Q: What are the two sequences?

A: The target is single-stranded DNA-binding protein: MYNTKTATINNEEFNSNYIPVGINDNITLKEVSVEKSPQGKDFLRVTFENEAGQTAEFTEWKNEKNMWIKTDADLQNKDNQQFGRIIQLINCFTTTPDVEINSFDEMIKWVKGILDPFIKDKKNLRLKVTYNKNGYTQVSKYGTYVEPMDVAESQIKLFKNDLLERPVKADAEKPADPLATNPMNVDTPVTEAKDVNELPF

The starting binder is a nanobody: QVQLVESGGGLVQAGGTLKLSCAASGSVTSINGAAWYRQAPGKQRELVASIDSDGNAYYADSVKGRFTISKDNAENTLYLRMNSLKPEDTAVYYCKAEIPGGRIDFDYWGQGTQVTVSS

Computed backbone of the complex, before any changes:
Amino acid sequence: MYNTKTATINNEEFNSNYIPVGINDNITLKEVSVEKSPQGKDFLRVTFENEAGQTAEFTEWKNEKNMWIKTDADLQNKDNQQFGRIIQLINCFTTTPDVEINSFDEMIKWVKGILDPFIKDKKNLRLKVTYNKNGYTQVSKYGTYVEPMDVAESQIKLFKNDLLERPVKADAEKPADPLATNPMNVDTPVTEAKDVNELPF
Amino acid sequence: QVQLVESGGGLVQAGGTLKLSCAASGSVTSINGAAWYRQAPGKQRELVASIDSDGNAYYADSVKGRFTISKDNAENTLYLRMNSLKPEDTAVYYCKAEIPGGRIDFDYWGQGTQVTVSS
């Protein structure tokens, strides 16, 4: 049933500092930074923006063995998947050079060096944004998540498990203001990706 | 500053029981995922047990059935109960916790506590 008097707009994300969930057109690369966690662990943050100045971001962290990454082969597979996500982004701007990089810390500095010159170009991208399990918006890390607007046929797809509705936690209590002026990272909290093991550990 | 502090280590005879605690201090509202690791002299640090934000526990094969991980969300404290201890369990035990920092959760490590199992 479709009734113009009962139609509603979900404004929770539209008034935010954050790009709304879904497939978004006319997105630009805003910033690539190498940052330190509170205990001094380096990580990569990549930030995108739309014309309204709303942002979305992801982070990348060093993969380490855990209950899901048990062997050196498992670890290498996670590193390969991680680098594949980064190559998707680089290929929006330039052909990724053939490289062999032996550490995570060198890789993220190299990524920043490659991408920084292209930020000023304001190249229009298509970007996939979803909720994480904690109800924050994030850049999706599954499949094709980013592409130039000018590709002949879009490769970005919505998957069955993509969170396009904000999840409601059992405790039901919202954070005081997740939409504060702090332009936020979108890297997924680790626990929502158990099958892909996206833990920041 | 957030700190993780392990306690409960010590010397115990084979077959004995220890309970390790890891208390989070500082501005901590919750612990999402957490784990216990151990490192024996001359060996790589290895995962012992982990617990996710939903409370699902996972164990290394070498400790499965003997060790139990749990957390107390009200006290932001992680536990490892170790039963049927073997000399091979001798190591420094470290806790690791993922603590919310807004849109990003950060990892914290404790200082470690020594467990020594005599034969």

Numbering is sequential along each chain. All structures and effects here come from a prediction model, and real binding may differ.

Q: Where does the nanobody sit?

A: Across target strands and loops. In CDR3, R103 lies against target Y18 and Y136 and hydrogen-bonds to T137. Binder I104 and F106 cover a patch around target F43 and W61, while binder L47 and Y58 meet the target's N66–W68 loop.

Q: What do K96->R and R103->S in CDR3 do?

A: They make a far poorer predicted binder, with no reliable placement. K96 only grazes the target, so losing R103's aromatic packing and hydrogen bonds is the likelier cause, though this round cannot separate the edits.

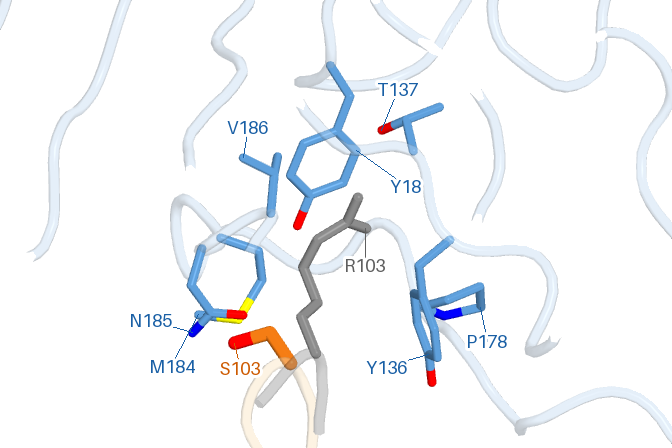
R103->S on the earlier pose near target Y18, Y136 and T137, with the old side chain gray, the new orange and the target blue. Here and below, any dashes link polar atoms that lie close in one sampled model; the text counts only contacts that most of the models share.

Q: And G33->V in CDR1, with R103->L and F106->I?

A: Expected affinity falls sharply, and the model cannot settle on a pose. G33 has no stable contact, but leucine cannot make arginine's side-chain hydrogen bonds, and isoleucine lacks the ring that rests on target S37, P38, F43 and W61.

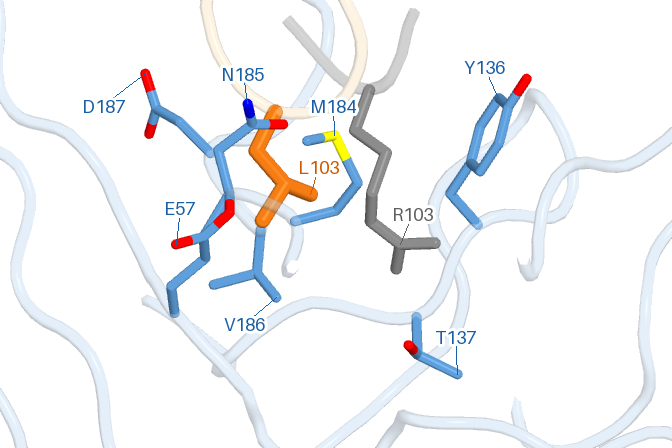
R103->L on the earlier pose near target E57, Y136 and T137.

Q: What about D107->E in CDR3?

A: It is expected to enhance affinity and becomes the incumbent. Aspartate only brushes target Q39, whereas glutamate forms a salt bridge with target K41, plausibly thanks to its extra reach. The pose shifts, costing binder W109 its backbone hydrogen bond to Q39.

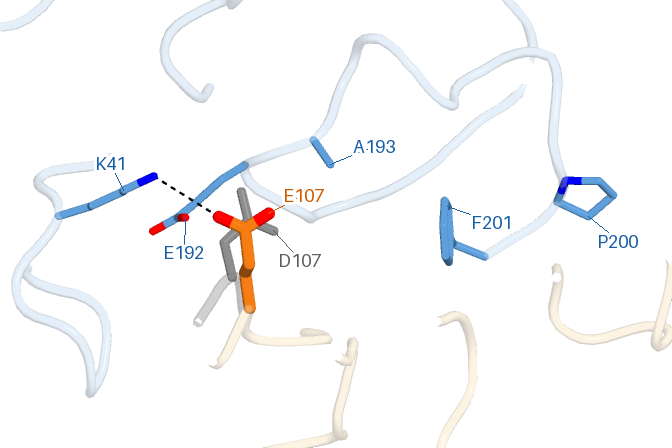
D107->E beside target K41.

Q: How do G33->F, G102->W and I104->Y fare?

A: This variant is a much poorer predicted binder, without a dependable pose. Neither glycine has a lasting contact, while I104 sits against target F43 and T59. The added rings may crowd the interface or distort the loops.

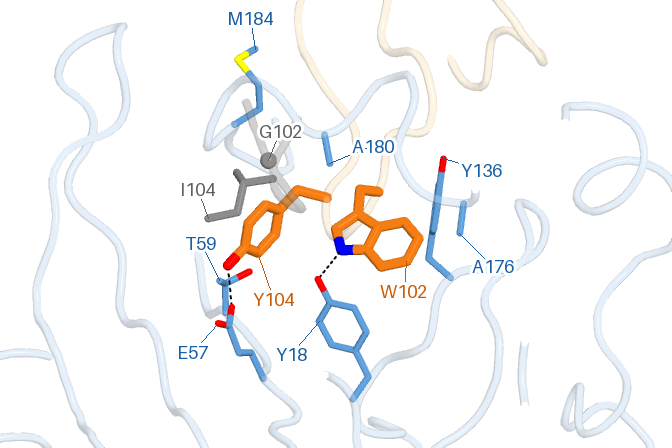
I104->Y and G102->W near target Y18, E57, T59 and Y136.

Q: What of N32->S, D54->N and D105->E, spread across the CDRs?

A: Predicted affinity is about the same, so the incumbent stays. In a different pose, binder E105 hydrogen-bonds to target N134, which D105 only skims. Position 32 remains marginal and 54 stays clear. The new bond brings no net gain.

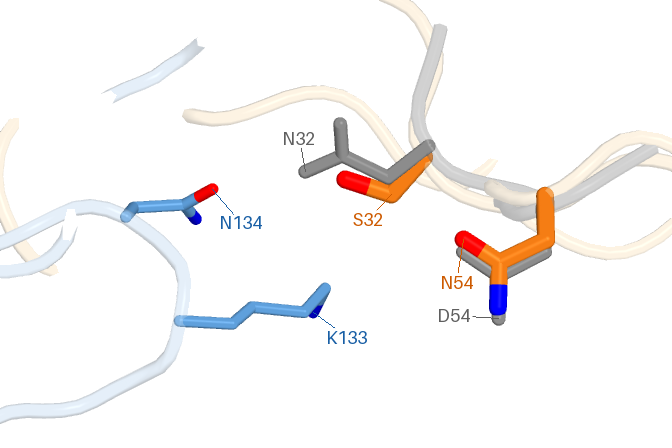
D54->N and N32->S near target K133 and N134, with the old binder laid onto the new pose.

Q: And Y58->Q in CDR2?

A: Expected affinity hardly changes, and the edit is not kept. Tyrosine lies against target M67 and W68, while glutamine only grazes them in a shifted pose. The ring appears dispensable.

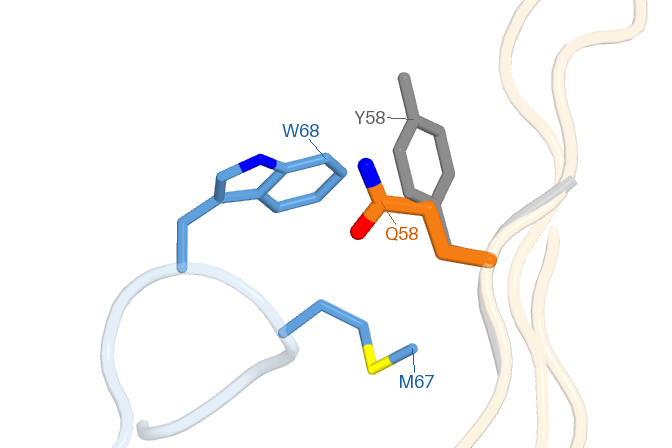
Y58->Q beside target M67 and W68, with the old binder laid onto the new pose.

Q: What happens with S53->Q in CDR2, Y58->L and E107->G?

A: Together they are expected to reduce affinity greatly, leaving the placement uncertain. S53 has no regular partner, leucine reshapes the side chain facing target M67 and W68, and glycine removes the bridge to K41. No edit can be singled out.

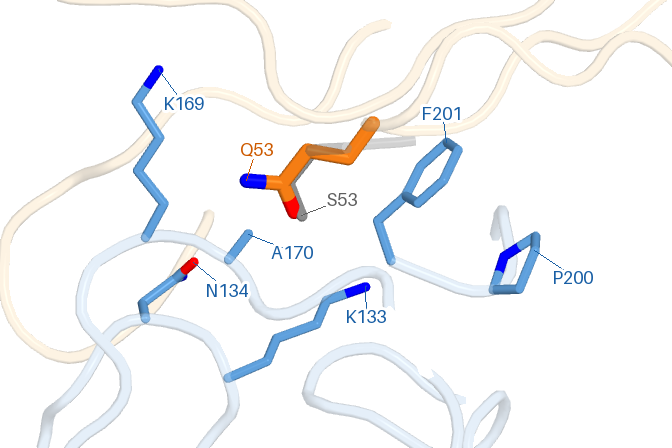
S53->Q near target K133 and N134.

Q: And G33->E, R103->G and I104->A?

A: The result is a far poorer predicted binder, with no convincing pose. Trimming 103 and 104 removes the side chains that meet target Y18, Y136, T137, F43 and T59, a plausible cause. The effect of binder E33 is unresolved.

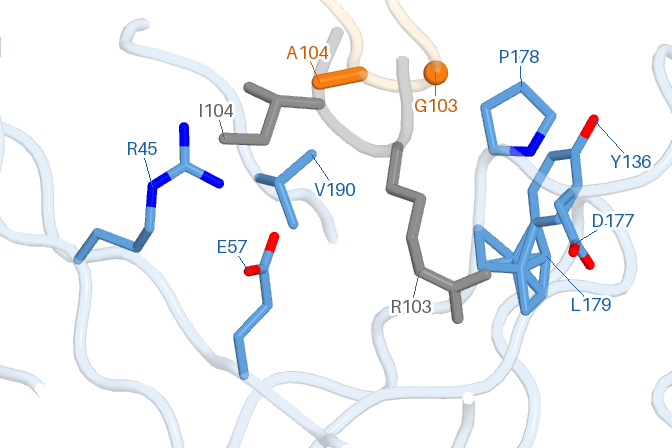
R103->G and I104->A on the earlier pose near target R45, E57 and Y136.

Q: What do D52->L, Y58->A and Y59->H do in CDR2?

A: They give a better predicted binder, the new incumbent. Unlike aspartate, L52 settles against target W68 and L199. A58 still meets M67 and W68, and H59, like tyrosine, only brushes M67. As the pose shifts, binder S50 reaches M67 and W68, and S53 hydrogen-bonds to target E198. A small side chain beside a nonpolar one may fit this greasy loop more snugly, but the credit is shared.

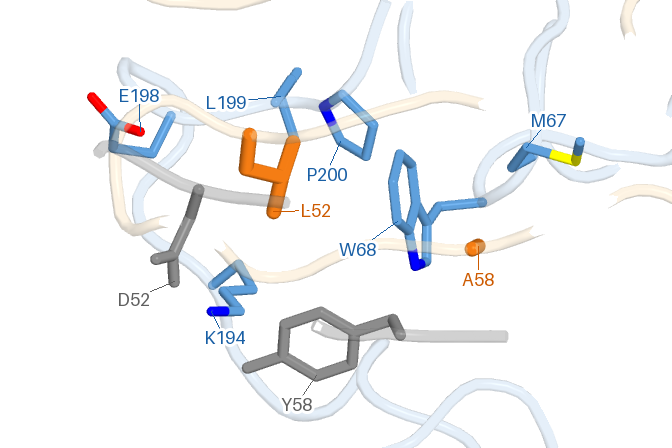
Y58->A and D52->L near target M67, W68 and L199.

Q: How about D54->N, D105->H and F106->N?

A: Predicted affinity drops steeply, and no pose is trustworthy. In the incumbent, D54 forms a salt bridge with target K194, and D105 hydrogen-bonds to N134. Both are disturbed, and polar asparagine seems ill suited to F106's place against target F43 and W61.

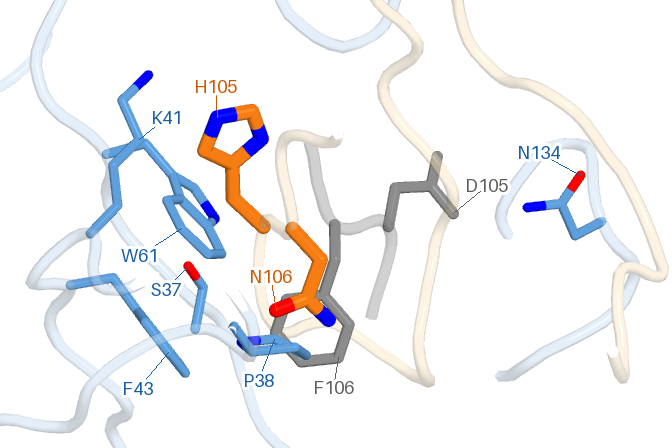
D105->H and F106->N on the earlier pose near target F43, W61 and N134.

Q: What does R103->N do alone?

A: It is expected to reduce affinity. Asparagine still meets target Y136 but loses Y18 and the hydrogen bonds to T137, suggesting that arginine's length and donor groups matter. The pose shifts, also costing binder S50, S53 and K96 their contacts with target M67, E198 and F201, respectively.

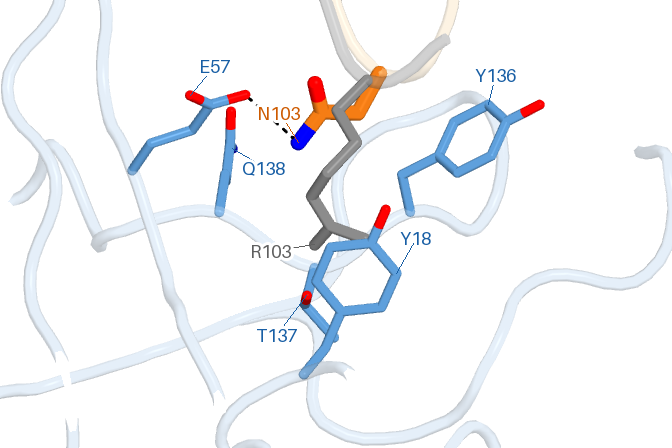
R103->N near target Y18, Y136 and T137.

Q: And G33->D with S53->Q?

A: The pair is a better predicted binder and takes over as incumbent. Position 53 trades its hydrogen bond to target E198 for one to N134, perhaps through glutamine's longer reach. D33 has no stable contact, and binder 33 and K96 both leave target F201 as the pose shifts. Either edit could contribute, though both positions were changed in earlier, poorer variants.

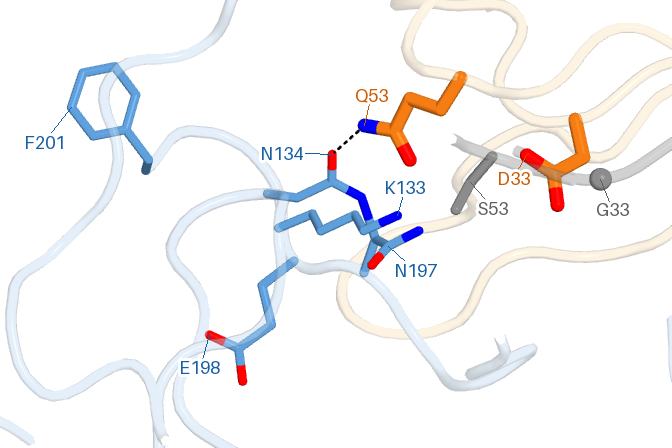
S53->Q and G33->D near target N134, E198 and F201.

Q: What about A58->I?

A: Expected affinity is greatly reduced. Isoleucine keeps target M67 but loses W68. In the shifted pose, binder S50 and L52 also lose W68, and L47 loses target N66. Since tyrosine and glutamine were tolerated earlier, size alone is an unlikely cause; branching near the backbone may disrupt this closer fit.

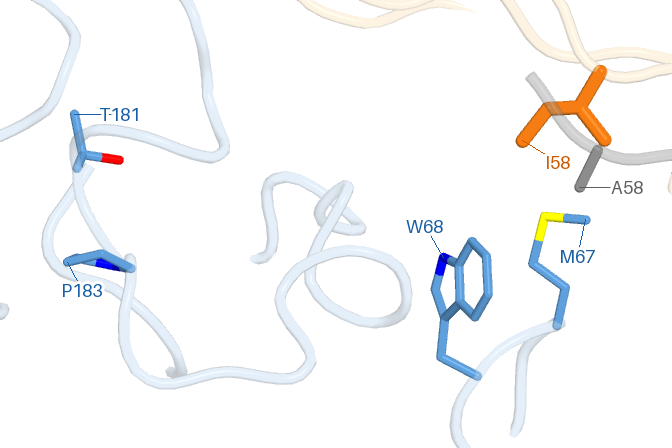
A58->I beside target M67 and W68.

Q: What follows from N32->D, E98->D and G101->E?

A: They are expected to enhance affinity, and all join the incumbent. With a shift in pose, binder D32 hydrogen-bonds to target N134, which asparagine only grazes; a carboxylate is a good acceptor for that amide. In CDR3, E101 newly brushes target P38, while 98 has no consistent contact before or after.

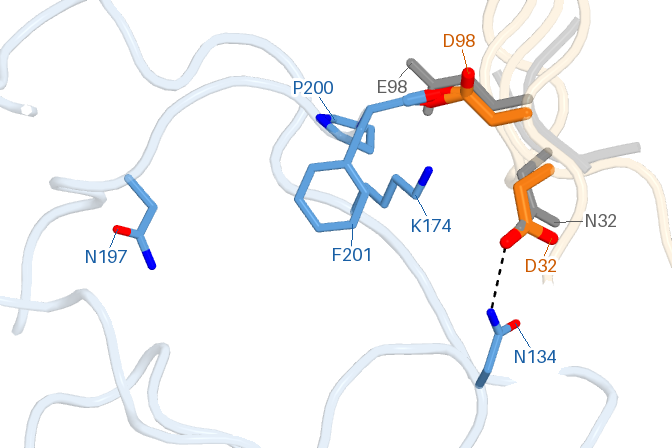
N32->D and E98->D near target N134 and F201.

Q: And D98->E?

A: Predicted affinity is essentially unchanged, so D98 stays. The pose shifts, but neither acid holds a target contact. This reversal suggests that the previous round's gain comes from N32->D, G101->E or both.

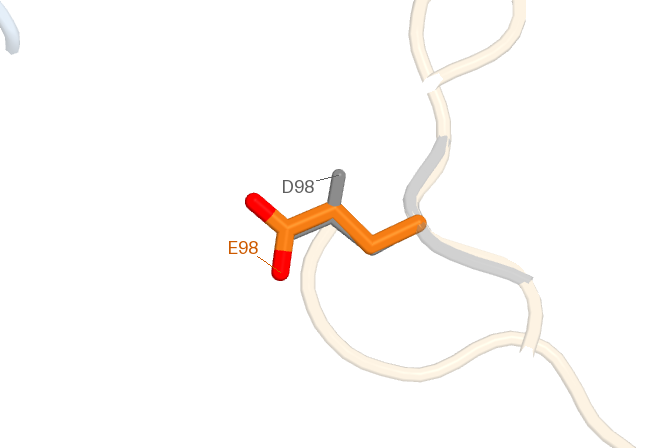
D98->E, with the old binder laid onto the new pose and no target residue close enough to draw.

Q: Which design is best overall?

A: The incumbent, a far better predicted binder than the start, with a confidently modelled interface. It carries N32->D, G33->D, D52->L, S53->Q, Y58->A, Y59->H, E98->D, G101->E and D107->E.

Its sequence is: QVQLVESGGGLVQAGGTLKLSCAASGSVTSIDDAAWYRQAPGKQRELVASILQDGNAAHADSVKGRFTISKDNAENTLYLRMNSLKPEDTAVYYCKADIPEGRIDFEYWGQGTQVTVSS

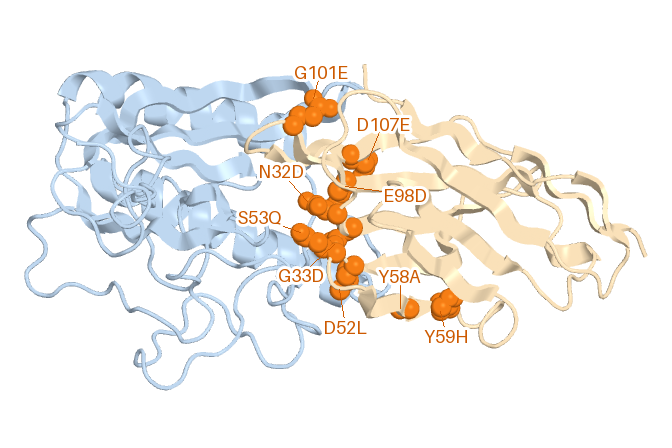
The final complex, with the target pale blue, the binder pale orange and side chains that differ from the start as orange spheres.

Q: What does this target want from a binder?

A: In CDR3, the predictions favor arginine at 103 for target Y18, Y136 and T137, and glutamate at 107 for K41. Single edits support both. They also favor keeping nonpolar I104 on target T59 and aromatic F106 on F43 and W61, though these changed only alongside other edits. Binder Y108 covers target P38 and Q39, and W109 regains its backbone bond to Q39.

At the target's N66–W68 loop, they favor a close fit from binder L47, small S50 and A58, and nonpolar L52. Target N134 takes hydrogen bonds from binder D32 and Q53, while either acid serves at 98.

The predictions argue against shortening R103 or putting isoleucine at 58 and, less certainly, against removing F106's ring or loading positions 33, 102 and 104 with aromatics together.